The starting design is a 71-residue minibinder of three helices, modelled against a lipocalin-like domain-containing protein from the Terrabacteria group.

Target sequence: MERRTPFVGTWDVVSSPDFDYDYLSMEVAPYVRLRQEGGRIVGNYQVGLQTGNLDGWLEGADRVVFSFEGMDELDPVNGAGTLSLKDDRLTFVLRYHQGDGFTYECERRR

Starting design: MPETARRAASVLSNSSDRAFEHFLRRAERRYDRLVRELAAAGGPDERIEEYIEYTAELIEGLREARARRQQ

Predicted complex (target, then binder):
């Protein structure tokens, strides 16, 4: 099957239950950029002062389970997470190794 | 970098309790790590010292914000 999943593209982070938008947009308009590489979903993101990359797999039609690694200012970070798609809205969740989980709501960038 | 610490503490003051405490804990751990790295360097290290100063300012800002958040 060579059809692209609906996950592929650039997604703007528009809100979070965990962070005010002023934090999320401190350096750049916050985003998640996703690609498909064979059977994998890969990407890169920036939310607030954290940049990172993710690598994962489709789990069903509308969910990706991934691992991530990156830097948050001076701190290396890593963990797992999920992407969930409903009605062109992407819910992006980062769950840190030995740490908390944070949720970001995203809309597709035109 | 020092302006980033004050700004980060300010905007994080409006985060959820979980996010706020996560960043305060992380900053405190970073400070301890940087102090150990400086000691292991065996002498002055301007870059590590700058990061320690930045992190200390961030912690101070977050602790002040925590005091204001209590209610």

The binder's first helix lies against target Phe19, Tyr23 and Met26, and the following loop hydrogen-bonds to target Asp18. The second helix meets target Phe19, Tyr96 and Phe102, while its arginines pair with the acidic Asp18, Asp72, Glu73, Asp75 and Asp100. The third helix rests tyrosines on target Glu73 and Leu74. All structures and outcomes described here are computed predictions, untested by experiment.

## Variant 1: Asn14→Gly and Arg26→Asp

Binder Asn14, in the loop, only grazes target Asp20, whereas Arg26, on the second helix, forms salt bridges with target Asp72 and Asp75. Predicted affinity decreases sharply. Gly14 remains marginal, but Asp26 loses the bridges and brings a negative charge near target Asp72. Repulsion is a likely contributor, although the edits are tested together.

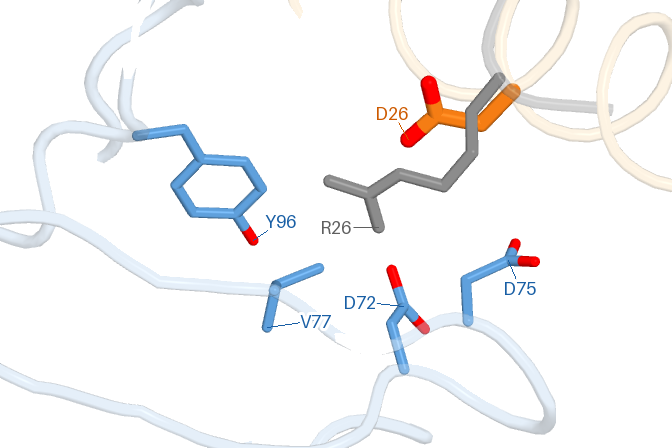
Arg26→Asp, with the old side chain in gray, the new one in orange, and target Asp72, Asp75, Val77 and Tyr96 in blue. The close-ups each come from a single predicted structure, whose polar contacts are dashed; the text follows the consensus of the predictions, so the two can differ.

## Variant 2: Met1→Ser

The binder's N-terminal methionine has no lasting contact with the target. With serine in its place, predicted affinity is essentially unchanged. Serine makes no stable contact either, as expected of a position outside the interface.

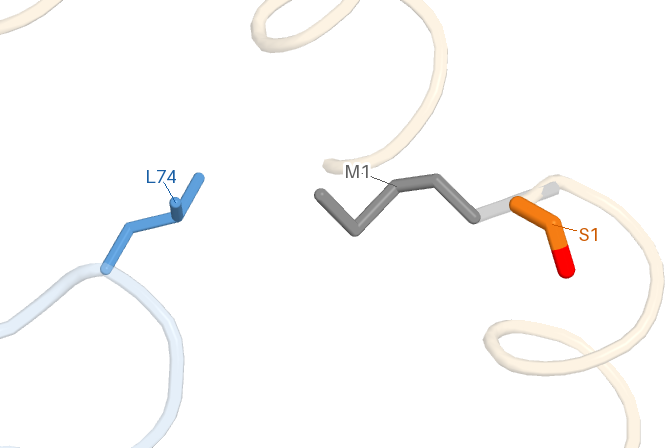
Met1→Ser, shown with target Leu74.

## Variant 3: Arg25→Gln and Tyr54→Leu

Arg25, on the binder's second helix, pairs with target Asp100, and Tyr54, on the third, lies against target Glu73 and hydrogen-bonds to it. The two edits produce a large decrease in predicted affinity. Neither shorter side chain keeps hold of the target, so the loss of either polar interaction, or both, may be responsible.

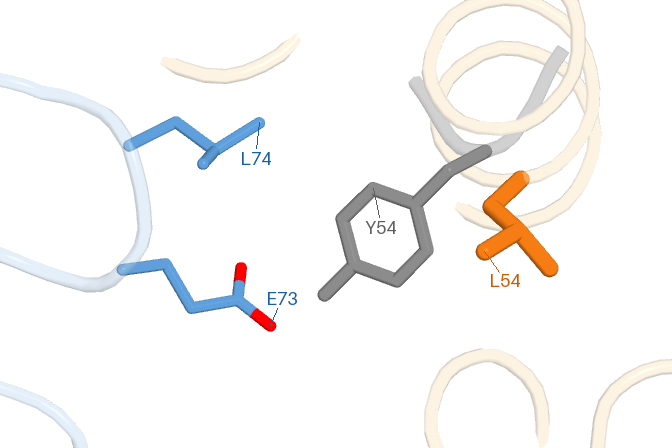
Tyr54→Leu, with target Glu73 and Leu74.

## Variant 4: Ala19→Tyr

Binder Ala19, early in the second helix, nestles among target Asp18, Phe19 and Phe102. Predicted affinity decreases greatly with tyrosine. The new residue cannot be placed reliably, so there are no contacts to interpret, though the ring may simply be too large for the site.

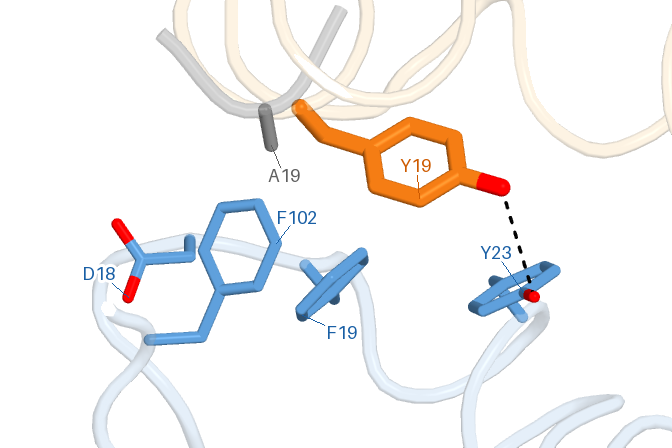
Ala19→Tyr, with target Asp18, Phe19, Tyr23 and Phe102.

## Variant 5: Ala19→Ser

This edit adds only a hydroxyl to the binder methyl group that touches target Asp18, Phe19 and Phe102. Predicted affinity decreases steeply. Ser19 retains both phenylalanines but loses Asp18, and binder Val11 and Ser16 give up some packing. A polar group is probably costly to bury against these aromatic rings.

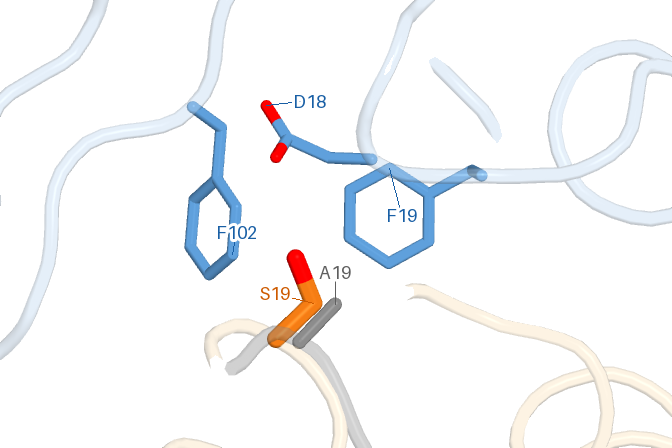
Ala19→Ser beside target Asp18, Phe19 and Phe102.

## Variant 6: Arg30→Asn

From the second helix, binder Arg30 forms salt bridges with target Glu73 and Asp75 and leans on Leu74. The result is a large decrease in predicted affinity. Asn30 still touches Asp75 but forms neither bridge, which suggests that this acidic stretch calls for a long, positively charged side chain.

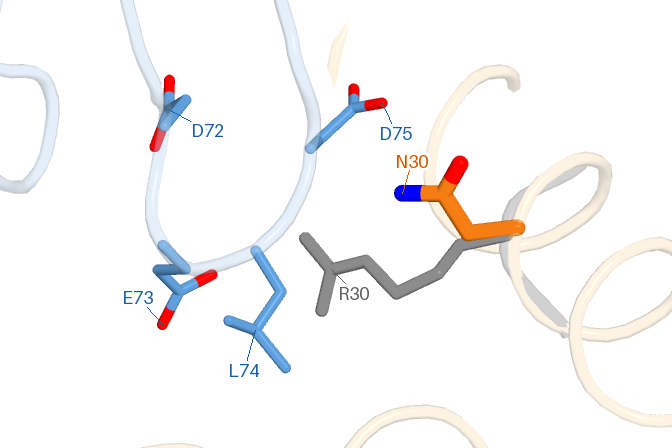
Arg30→Asn, with target Asp72, Glu73, Leu74 and Asp75.

## Variant 7: Asn14→Gly and Phe23→Lys

Binder Asn14 brushes target Asp20, and Phe23, on the second helix, sits against target Phe19 and Tyr23. Predicted affinity increases, and both edits enter the running best.

Lys23 keeps the aromatic contacts while adding a hydrogen bond to target Tyr23 and a salt bridge with Asp72, although binder Arg26 loses its own bridges. Lysine plausibly suits this boundary because its carbon chain can cover the rings while its amine reaches the acid. Gly14 gains no contact, but its contribution is not isolated.

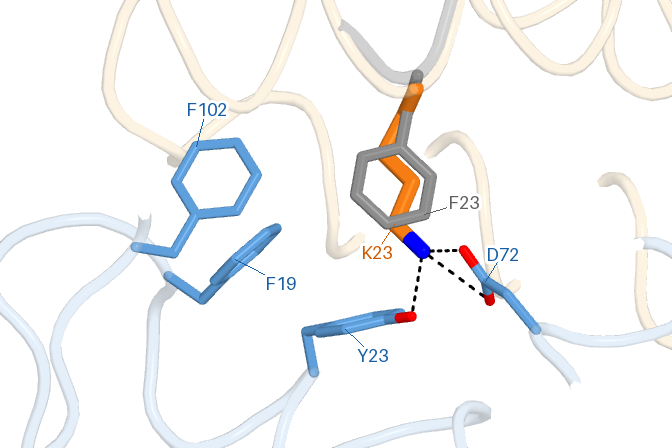
Phe23→Lys among target Phe19, Tyr23, Asp72 and Phe102.

## Variant 8: Ala8→Asp and Leu58→Ile

In the running best, Ala8 on the first helix contacts target Met26, and Leu58 on the third scarcely reaches target Glu73. Together the edits decrease predicted affinity sharply. Ile58 stays peripheral, whereas Asp8 sits near the like-charged Glu73, and binder Lys23 loses its aromatic packing. The added acid is the more probable cause.

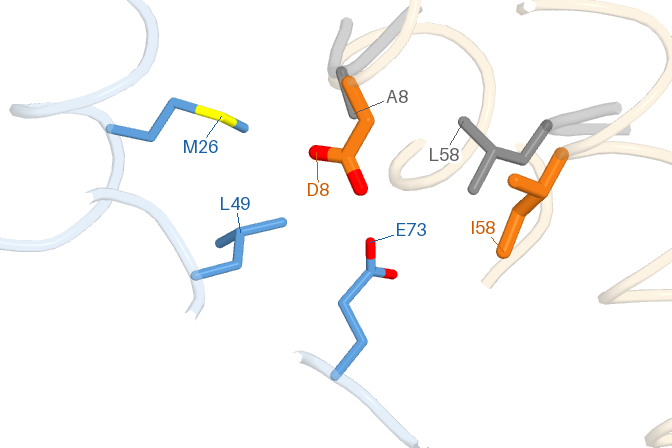
Ala8→Asp and Leu58→Ile, with target Met26, Leu49 and Glu73.

## Variant 9: Arg7→Leu

Arg7, on the binder's first helix, rests against target Met26. Predicted affinity holds steady, and the edit is not carried forward. Leucine makes the same contact, implying that the charge matters little here.

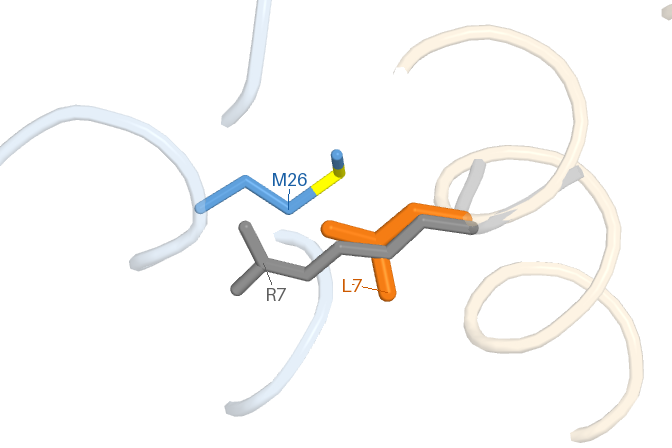
Arg7→Leu next to target Met26.

## Variant 10: Val11→Ala

A turn further along, binder Val11 touches target Asp22, Tyr23 and Met26. Alanine increases predicted affinity and joins the running best. It keeps Tyr23 and Met26 but no longer touches Asp22, and binder Ser16 regains a hydrogen bond to target Asp18. The smaller side chain may let the helix and loop settle more comfortably.

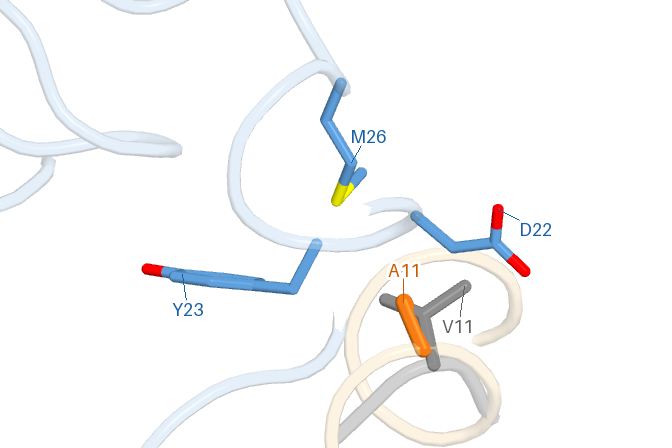
Val11→Ala, with target Asp22, Tyr23 and Met26.

## Variant 11: Ala19→Gly

Glycine removes the binder methyl group lying among target Asp18, Phe19 and Phe102. There is no appreciable change in predicted affinity, and alanine is retained. Gly19 only skims those residues, while binder Ser15 and Ser16 gain hydrogen bonds to the target backbone. These may offset the weaker packing and the hydrogen bonds lost elsewhere.

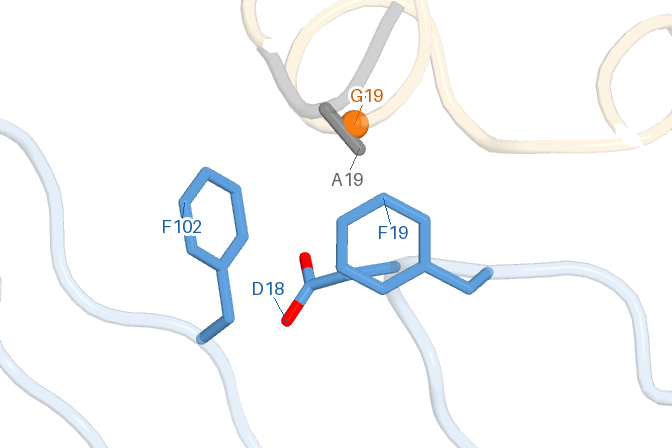
Ala19→Gly, shown with target Asp18, Phe19 and Phe102.

## Variant 12: Tyr54→Phe

Binder Tyr54 lies against target Glu73 and hydrogen-bonds to it, and phenylalanine offers the same ring without the hydroxyl. Predicted affinity decreases greatly. Phe54 hardly meets Glu73, and new salt bridges from binder Lys23 and Arg26 do not compensate. The hydroxyl appears to anchor the third helix to the target.

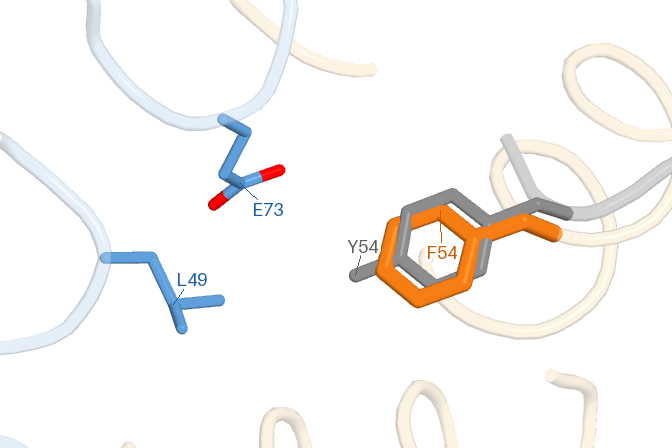
Tyr54→Phe, with target Leu49 and Glu73.

## Variant 13: Ala8→Leu

Binder Ala8 contacts only Met26 on the target. With leucine, predicted affinity increases, and this variant becomes the running best. Leu8 extends to target Tyr23 and Leu49 as well as Met26, probably filling a hydrophobic patch that alanine leaves open. That gain seems to outweigh a lost hydrogen bond between binder Arg18 and the backbone of target Gly101.

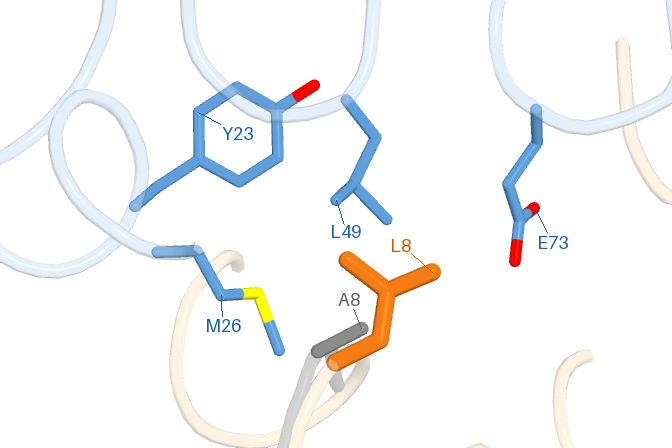
Ala8→Leu among target Tyr23, Met26, Leu49 and Glu73.

## Variant 14: Ala19→Trp

Tryptophan replaces the binder alanine that adjoins target Asp18, Phe19 and Phe102. A large decrease in predicted affinity follows. Trp19 contacts target Phe19, Tyr96 and Phe102, but binder Leu12 and Lys23 come away from Phe19, and binder His22 loses its hydrogen bond to Asp100. The indole apparently makes room for itself at its neighbours' expense.

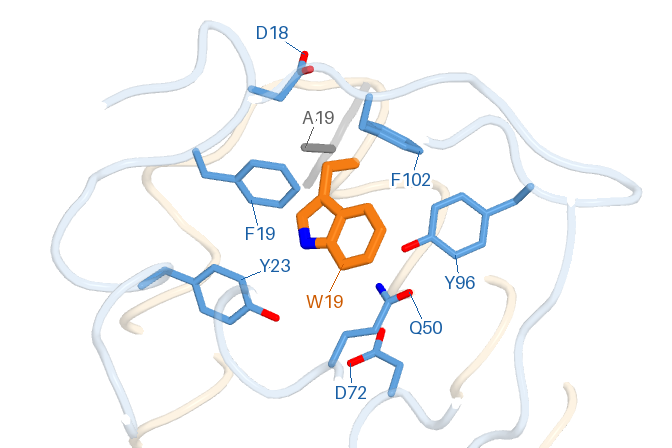
Ala19→Trp, with target residues including Phe19, Tyr96 and Phe102.

## Variant 15: Tyr51→Met

On the third helix, binder Tyr51 leans on target Leu74. Predicted affinity stays about level, so the running best keeps tyrosine. Met51 also meets Leu74, suggesting that a nonpolar contact suffices without an aromatic ring.

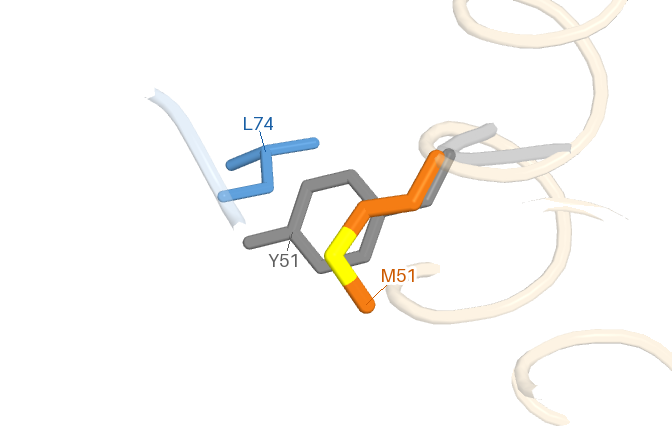
Tyr51→Met beside target Leu74.

## Variant 16: Ala19→Lys

This edit puts a positive charge where binder Ala19 meets target Asp18, Phe19 and Phe102. Predicted affinity decreases steeply. Lys19 forms salt bridges with target Asp18 and Asp100 and hydrogen-bonds to the Gly101 backbone. However, it leaves Phe19, and binder Ser16 loses its hold on Asp18, including the backbone hydrogen bond. The new charge pairs probably cannot repay that disruption.

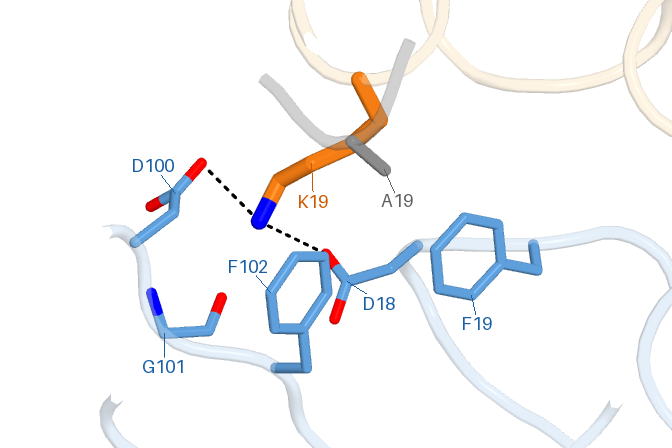
Ala19→Lys, with target Asp18, Phe19, Asp100, Gly101 and Phe102.

## Variant 17: Arg18→Phe and Arg26→Asn

On the second helix of the running best, Arg18 lies against target Asp100 and Phe102, and Arg26 against target Asp75. Predicted affinity decreases, and neither edit is kept. Phe18 preserves the same contacts, while Asn26 nearly loses Asp75. Removing positive charge beside an acidic surface may explain the result, though the two effects cannot be separated.

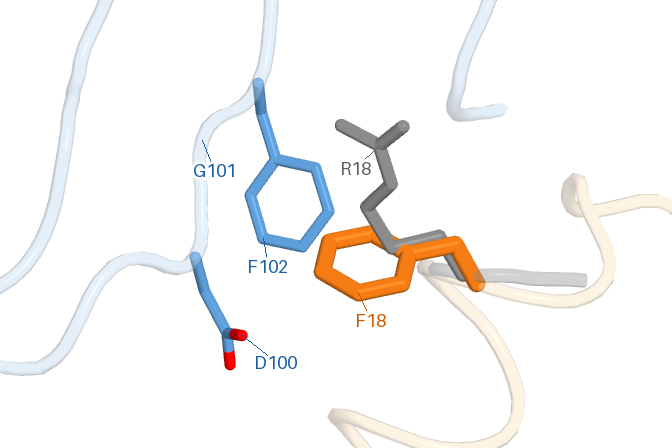
Arg18→Phe, with target Asp100, Gly101 and Phe102.

## The final design and the target's preferences

The best design overall is variant 13, which carries Ala8→Leu, Val11→Ala, Asn14→Gly and Phe23→Lys. Its predicted affinity is far above that of the starting design, and its interface is modelled with confidence.

Final design: MPETARRLASALSGSSDRAFEHKLRRAERRYDRLVRELAAAGGPDERIEEYIEYTAELIEGLREARARRQQ

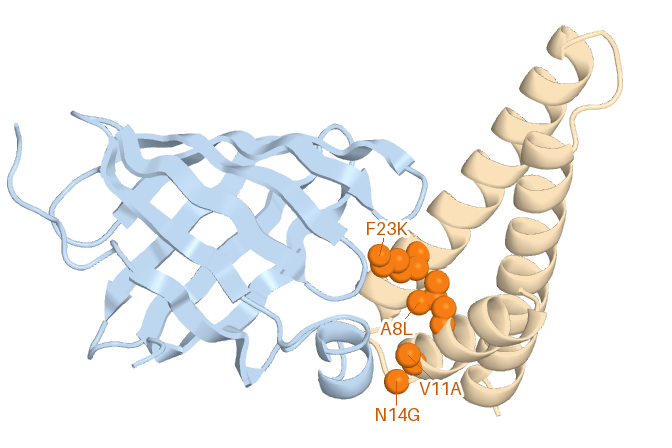
The final complex, with the target in pale blue, the binder in pale orange and the side chains that differ from the start as orange spheres.

Against target Phe19, Tyr23, Met26 and Leu49, the predictions favor a nonpolar binder face of well-matched sizes, with leucine at positions 8 and 12 and alanine at 11. Binder position 19 is best kept to alanine or glycine, between the loop's Ser16, which holds target Asp18, and His22, which meets target Tyr96, Asp100 and Phe102.

Toward the target's acids, they favor long basic side chains and hydrogen-bond donors: binder Lys23 for Asp72, Arg30 for Glu73 and Asp75, and the Tyr54 hydroxyl for Glu73. Binder Arg18, Arg25 and Arg26 also seem worth keeping, though each is changed only alongside another edit, while positions 1, 7 and 51 tolerate the replacements tried. The predictions argue against bulky or polar residues at binder position 19, against giving up the Arg30 bridges or the Tyr54 hydroxyl and, on the evidence of paired edits, against acids at positions 8 and 26.